Client: The target is a bacterial RelE/StbE family addiction module toxin. The site is mostly helical, with acidic and basic side chains crowded around a few hydrophobic ones. How does a minibinder cover such a surface without burying charges that have no partner?

The target sequence is: MKLEWTGFALADRDAIFDFIEVDSPRSAVFVDDAVKEQVQQVLLFPESGRPGRVIGTRELVVRNLPYVIAYRVSDGVVRILRVLHTAQQWPDDLPH

The starting binder, 94 residues long, is: EPAEEGFKPERVDSAARKLFARLIVNNPGISEDTIDAFVRRVRDALFAAEPGSADEAERLLRGFKPLRANYGLSGPADAAAFEILIEDVRQAYQ

Predicted starting complex, target first:
């Protein structure tokens, strides 16, 4: 399995990191590490996420954190589409 | 939509900020100015070279191992932070 991140998913990671870093650089690092670790689980077990709100996507909650990884599996590639806070309004569209 | 191919300055800036944060967290005994100076050297080298591929960017970044040592940033946690930088920079080319 190969891993790809959409530009939107990378921007989501940046926004999360920047938001947390204002209060705690240590917490920002911890959260970014947790997201990356959960993505590795998706690579090993691509079906571990539940079917997503958008058809053809899957969703996996980052362990012990209020973040959801939205991803798609196709042609041997896991593509991370978005990383969203569980309390946020879910976007009406996802990147390709 | 597919990301643009090639060198992406905004992704390098983001990766550099994250490297800075990780090195600060790992090294409470090294001044922020020293760590900032190192991270600026890495960022500036990437901007100057504008590597055309993920492999080219990685080769450039792995050349910083002696400089890390000169700045006192050669511990296992620092090496791990630098591997994360390399991974994040490589992802920007996809």
């Amino acid at each position: 399995m190969k891993l790809e991140w959409t530009g939107f998913a990378l921007a989501d990671r940046d926004a999360i990191f920047d938001f947390i870093e204002v209060d705690s650089p240590r917490s920002a690092v911890f959260v970014d590490d947790a997201v990356k670790e959960q993505v590795q689980q998706v690579l090993l077990f691509p079906e571990s996420g539940r079917p997503g709100r958008v058809i053809g996507t899957r969703e996996l909650v980052v362990r012990n954190l209020p973040y959801v990884i939205a991803y798609r599996v196709s042609d041997g590639v896991v593509r991370i589409l978005r990383v969203l806070h569980t309390a946020q309004q879910w976007p009406d569209d996802l990147p390709h | 939509e597919p990301a643009e191919e090639g060198f992406k300055p905004e992704r390098v800036d983001s990766a550099a900020r994250k490297l800075f944060a990780r090195l600060i967290v790992n090294n409470p005994g090294i001044s922020e100015d020293t760590i900032d100076a190192f991270v600026r050297r890495v960022r500036d080298a990437l901007f100057a070279a504008e590597p055309g591929s993920a492999d080219e960017a990685e080769r450039l970044l792995r050349g910083f191992k002696p400089l890390r040592a000169n700045y006192g940033l050669s511990g296992p946690a620092d090496a791990a932070a630098f591997e994360i930088l390399i991974e994040d920079v490589r992802q920007a080319y996809q």

Consultant: We can compare a ranked series of variants. Every effect on binding here is a computed judgment of a predicted interface, so neither structures nor outcomes are measured. Each trial mutates the template, meaning the best binder so far.

Client: What does Ser14Tyr do in the first trial?

Consultant: It ranks worse, so the template stays. Ser14, in the binder's first helix, hydrogen bonds to target Asp14. With tyrosine there, the binder has no reliable predicted placement. The ring may be too large for a position so close to the target helix.

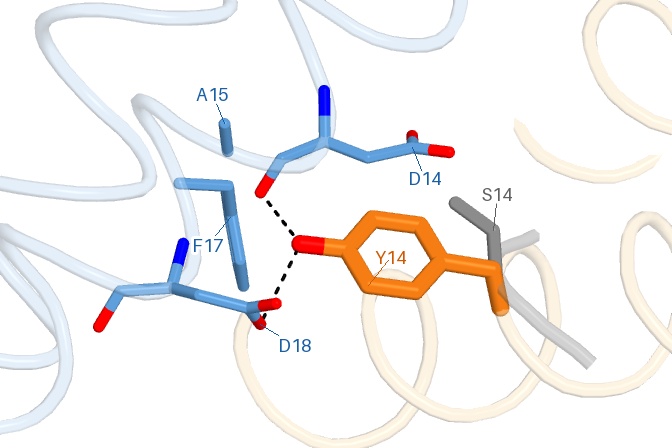
Ser14Tyr with target Asp14, Phe17 and Asp18, showing the old side chain in gray, the new one in orange and target residues in blue. Only one of the repeated predictions is pictured each time, with dashes for its possible hydrogen bonds; only those that persist from model to model count as bonds in the text.

Client: What about Arg22Ala, Ile84Arg, Glu87Thr and Asp88Tyr together?

Consultant: They are predicted to destabilize the complex greatly and are dropped. In the template, Arg22 on the first helix touches target Val29 and forms salt bridges with target Asp32 and Asp33. On the binder's fourth helix, Ile84, Glu87 and Asp88 all meet target Lys36, and Asp88 also pairs with target Arg13. The variant cannot be placed with confidence. Removing so many charge pairs is a plausible cause, but no single mutation can be blamed.

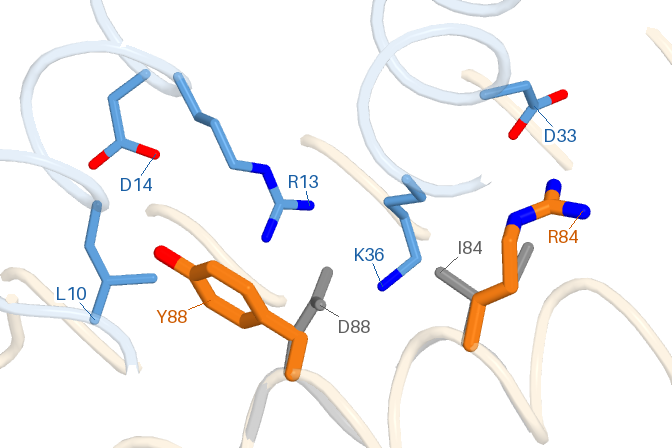
Ile84Arg and Asp88Tyr, laid onto the earlier design's pose, with target Arg13, Asp33 and Lys36.

Client: And Gln91Leu on its own?

Consultant: That ranks far better and becomes the template. Gln91, on the binder's fourth helix, rests against target Trp5, whereas leucine reaches both Trp5 and Leu10 of the target. A nonpolar side chain probably suits this hydrophobic patch better than an amide does. Other contacts shift too: binder Gln94 gains contact with target Trp5, while binder Ile84 and Asp88 lose their hold on target Lys36.

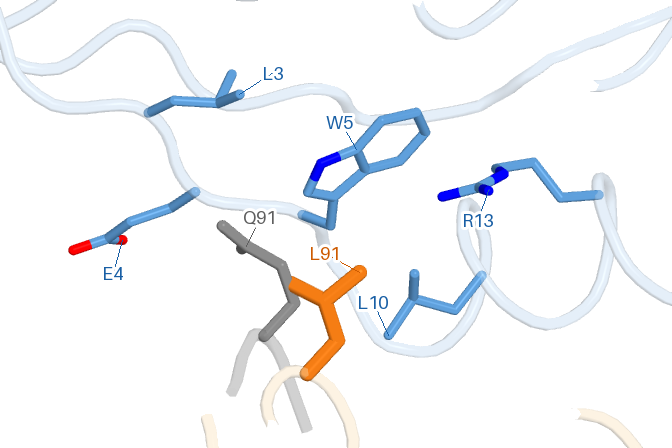
Gln91Leu with target Trp5, Leu10 and Arg13.

Client: How does Val25Glu fare?

Consultant: It ranks far worse, so valine stays. Val25, on the binder's first helix, lies against target Pro25 and Arg26. Glutamate keeps only the contact with Arg26 and makes no salt bridge to it. The likely cost is trading a snug nonpolar contact for a charge without a partner.

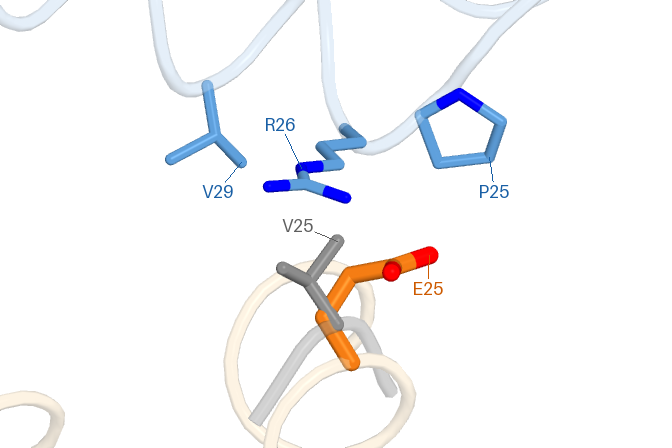
Val25Glu with target Pro25, Arg26 and Val29.

Client: What happens with Arg22His?

Consultant: The prediction is a strongly destabilized complex, and the template is unchanged. Histidine still touches target Val29 and hydrogen bonds to target Asp33, but the salt bridges to target Asp32 and Asp33 are gone. Shorter and mostly neutral, it seems a poor substitute for arginine beside two carboxylates.

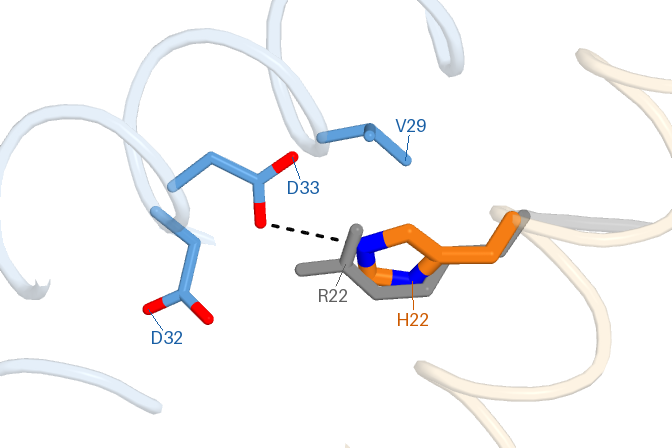
Arg22His with target Val29, Asp32 and Asp33.

Client: Where does Phe20Arg land?

Consultant: It ranks better and is carried forward. Neither side chain at this first-helix position makes a consistent target contact in this comparison, and binder Gln94 loses a contact with target Glu4. The contacts don't explain the gain, although extra positive charge may suit the acidic target helix.

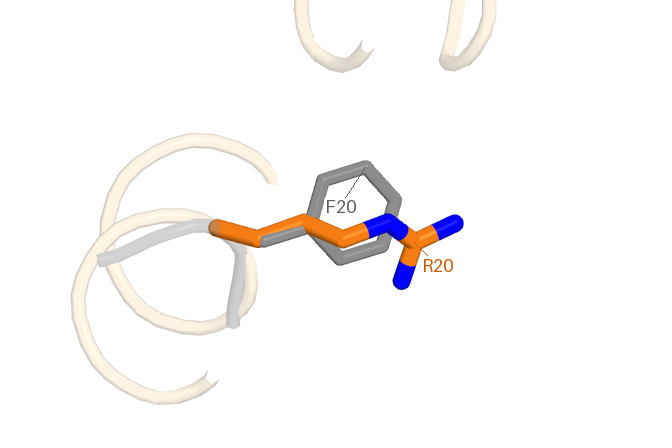
Phe20Arg, with no target residue close enough to be drawn.

Client: Suppose Glu1Asp, Arg11Tyr, Lys18Asp and Leu91Phe come together.

Consultant: The set ranks far worse and is not kept. In the template, Glu1 touches target Phe8, Arg11 meets target Leu10 and Asp14, and Leu91 covers the hydrophobic patch. Binder Lys18, on the first helix, bridges target Asp14 and Asp32 while lying against target Phe17. No dependable arrangement emerges for the variant. An aspartate between two target acids could well be repelled, but this trial doesn't isolate that effect.

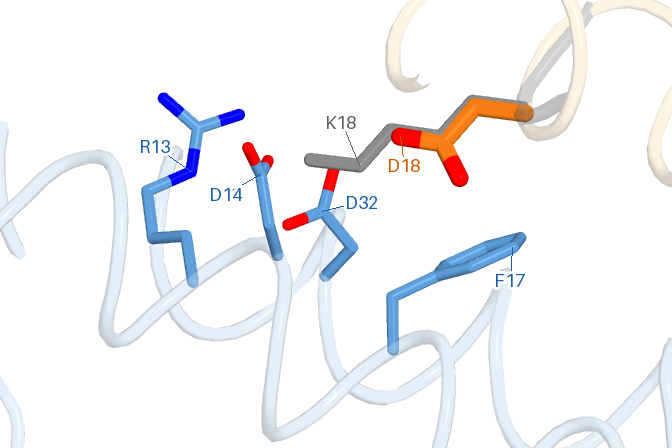
Lys18Asp, laid onto the earlier design's pose, with target Arg13, Asp14, Phe17 and Asp32.

Client: What of Arg17Gln, Arg22Met, Glu87Asp and Asp88Ser?

Consultant: Together they are predicted to destabilize the complex severely, so the template stands. All four original residues form salt bridges: Arg17 with target Asp18, Arg22 with target Asp32 and Asp33, Glu87 with target Lys36, and Asp88 with target Arg13. Three lose their charge and the other is shortened. That probably erodes the charge matching, though the variant's position is too uncertain for new contacts to be read.

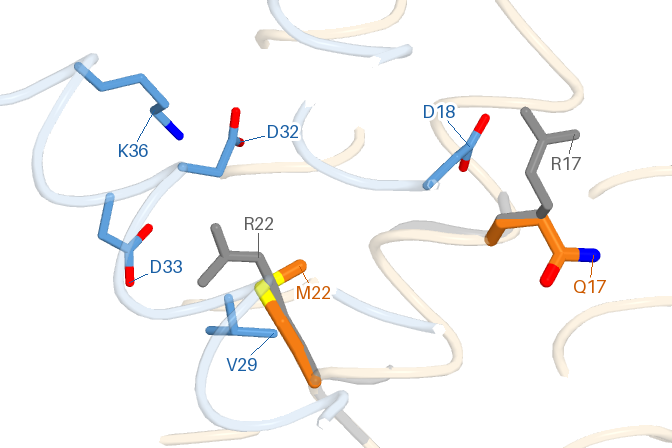
Arg22Met and Arg17Gln, laid onto the earlier design's pose, with target Asp18, Val29, Asp32 and Asp33.

Client: How about Glu1Leu, Glu4Asn, Arg11Glu and Lys18Arg?

Consultant: This combination ranks worse and is set aside. In the binder's opening loop, position 1 loses target Phe8, and position 4 has no regular partner before or after. Binder Glu11 gives up the salt bridge to target Asp14 and only grazes target Leu10. Binder Arg18 keeps target Asp14 and Phe17 and leans on target Arg13, but no longer pairs with target Asp32. The charge reversal at binder position 11 is a reasonable suspect, though it is not tested alone.

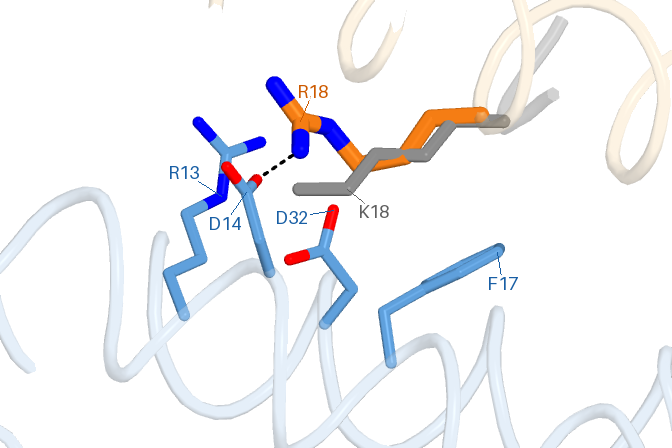
Lys18Arg with target Arg13, Asp14, Phe17 and Asp32.

Client: What does Ser14Arg do?

Consultant: It ranks far worse, and the template keeps serine. In place of serine's hydrogen bond, arginine forms salt bridges with target Asp14 and Asp18 and touches target Phe17. Binder Arg17 also gains a bridge to target Glu21. Those additions don't account for the result. Since tyrosine also ranks worse here, I infer that bulk at this position disturbs how the helices fit together.

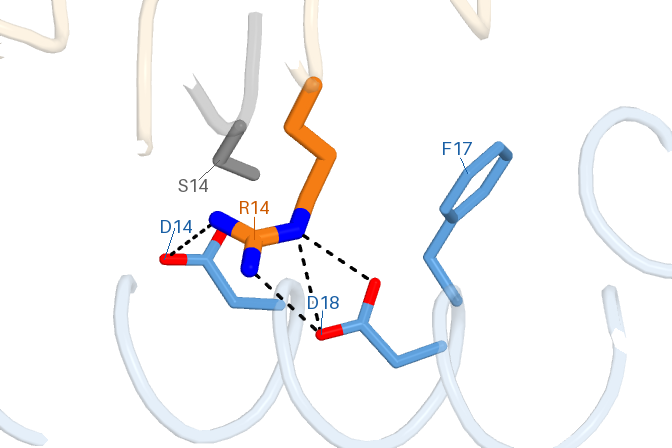
Ser14Arg with target Asp14, Phe17 and Asp18.

Client: And Glu1Ser, Ser14Ala, Lys18Arg and Phe64Leu?

Consultant: These are predicted to stabilize the complex, and all four enter the template. Binder Ala14 stays against target Asp14 without the hydrogen bond. Binder Arg18 again keeps target Asp14 and Phe17, adds packing against target Arg13 and loses target Asp32. Binder Ser1 lets go of target Phe8, and position 64, in the binder's third helix, has no lasting target contact either way. No mutation earns the credit alone, and Lys18Arg now appears in both a better and a worse variant.

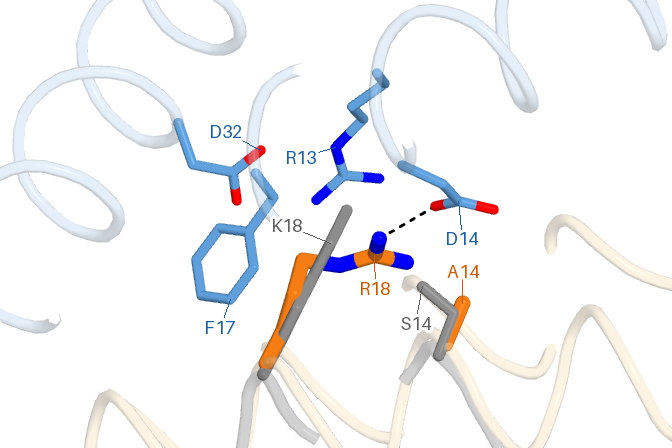
Lys18Arg and Ser14Ala with target Arg13, Asp14, Phe17 and Asp32.

Client: What comes of Ala3Pro, Ala14Gly, Ile35Val and Pro76Glu?

Consultant: The ranking is about the same, so the template is retained. Binder positions 3, 35 and 76 make no persistent target contact. Glycine only brushes target Asp14, where alanine sits against it, and binder Gln94 loses its packing against target Trp5. At least in this company, a very small residue seems tolerated at binder position 14.

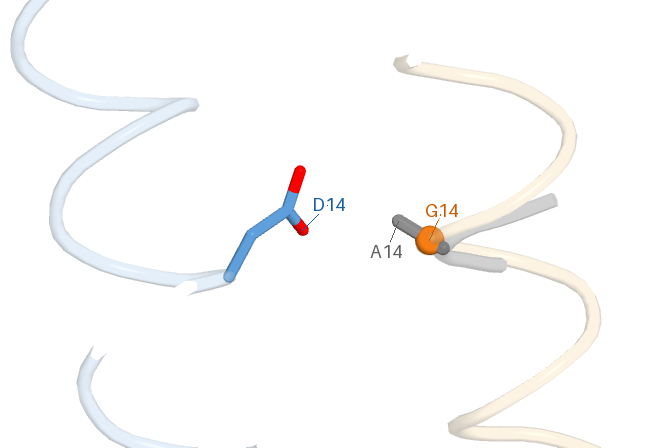
Ala14Gly with target Asp14.

Client: How does Ala16Leu compare?

Consultant: It comes out roughly level and is not adopted. Although the position is on the binder's first helix, neither alanine nor leucine engages the target consistently, so the added bulk presumably has little to act on.

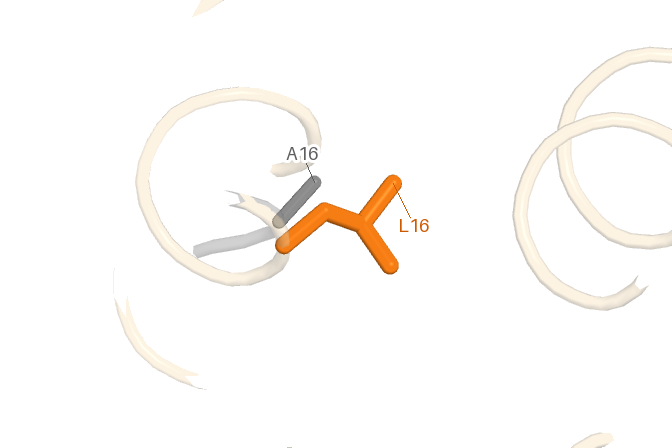
Ala16Leu, with no target residue near enough to be drawn.

Client: What about Arg22His, Val25Tyr, Ile84Gln and Gln94Met?

Consultant: That variant ranks far worse and is dropped. Binder His22 keeps target Val29 but loses both salt bridges, and Tyr25 keeps target Arg26 but loses target Pro25. At the binder's end, Met94 touches target Glu4, giving up glutamine's packing and backbone hydrogen bond with target Trp5. Binder Gln84 gains a hydrogen bond to target Lys36, apparently too little to compensate. Arg22His is costly alone on an earlier template, so it may explain much of this.

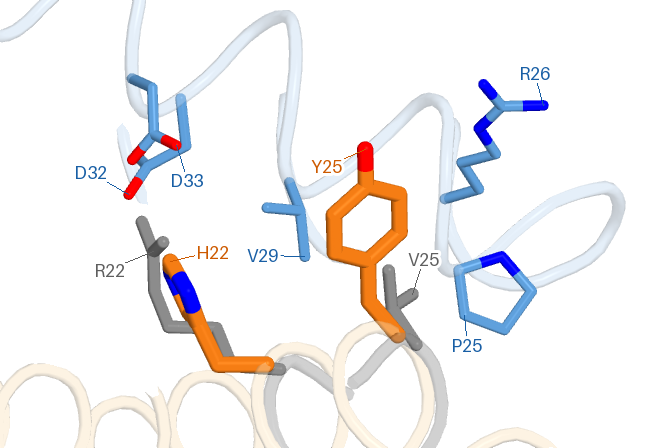
Arg22His and Val25Tyr with target Pro25, Arg26, Val29, Asp32 and Asp33.

Client: And Arg22Leu?

Consultant: Leucine is predicted to destabilize the complex sharply, so arginine remains. It preserves the contact with target Val29 but cannot pair with target Asp32 or Asp33. Binder Arg18 also loses its packing against target Arg13, and binder Leu91 loses target Trp5. As with histidine, covering the valine seems insufficient without a positive charge that reaches the acids.

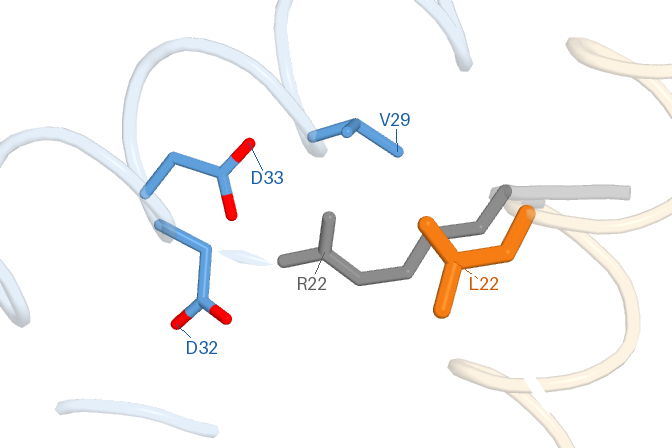
Arg22Leu with target Val29, Asp32 and Asp33.

Client: What does Glu5Arg do?

Consultant: Predicted stability is essentially unchanged, and so the template stays. Neither residue at this binder loop position holds a target contact, which suggests that adding positive charge just anywhere is not enough.

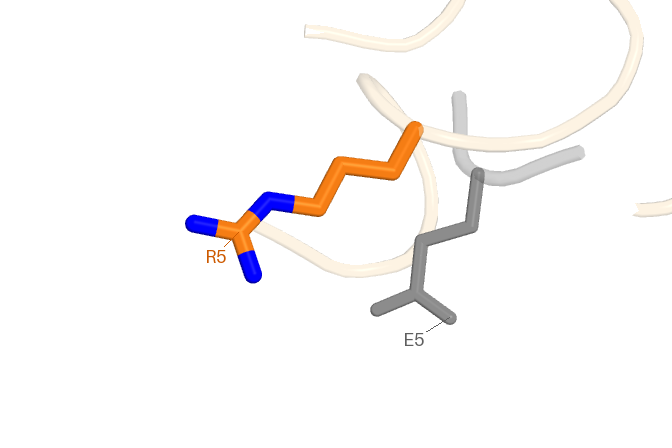
Glu5Arg, with no target residue close enough to be drawn.

Client: Which design is best overall?

Consultant: The one carrying Glu1Ser, Ser14Ala, Lys18Arg, Phe20Arg, Phe64Leu and Gln91Leu. It ranks far better than the start, and its interface is predicted with confidence. In that structure, binder Arg20 forms a salt bridge with target Glu21, a possible reason for its benefit that is not evident in its own trial.

Its sequence is: SPAEEGFKPERVDAAARRLRARLIVNNPGISEDTIDAFVRRVRDALFAAEPGSADEAERLLRGLKPLRANYGLSGPADAAAFEILIEDVRLAYQ

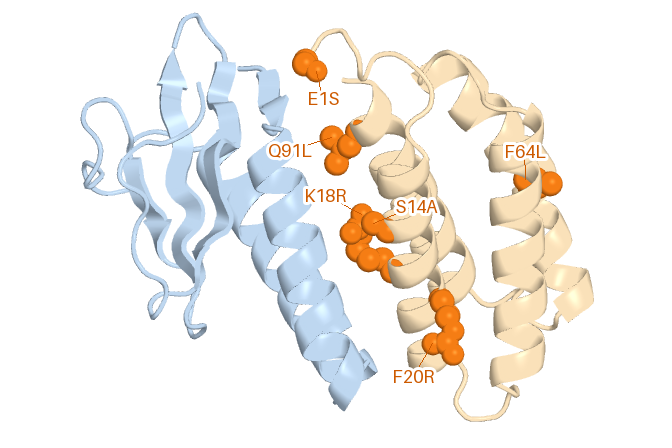
The whole final complex, with the target in pale blue, the binder in pale orange and side chains that differ from the start as orange spheres.

Client: So what does this target want from a binder?

Consultant: The predictions favor a first helix that lines up positive side chains with the target's acids. The clearest case is binder Arg22, facing target Asp32 and Asp33. Binder Arg11 and Arg18 pair with target Asp14, Arg17 with target Asp18, and Arg20 with target Glu21. On the fourth helix, binder Glu87 and Asp88 answer target Lys36 and Arg13. Of these positions, only 20 and 22 are tested singly.

The predictions also favor aliphatic side chains at the nonpolar spots, with binder Leu91 on target Trp5 and Leu10, and binder Val25 on target Pro25. Binder Ala21 sits against target Phe17 but is never varied. Binder position 14 does best when small. Avoid bulk there even if it adds salt bridges, and avoid glutamate at binder position 25 or losing the long, positive side chain at 22.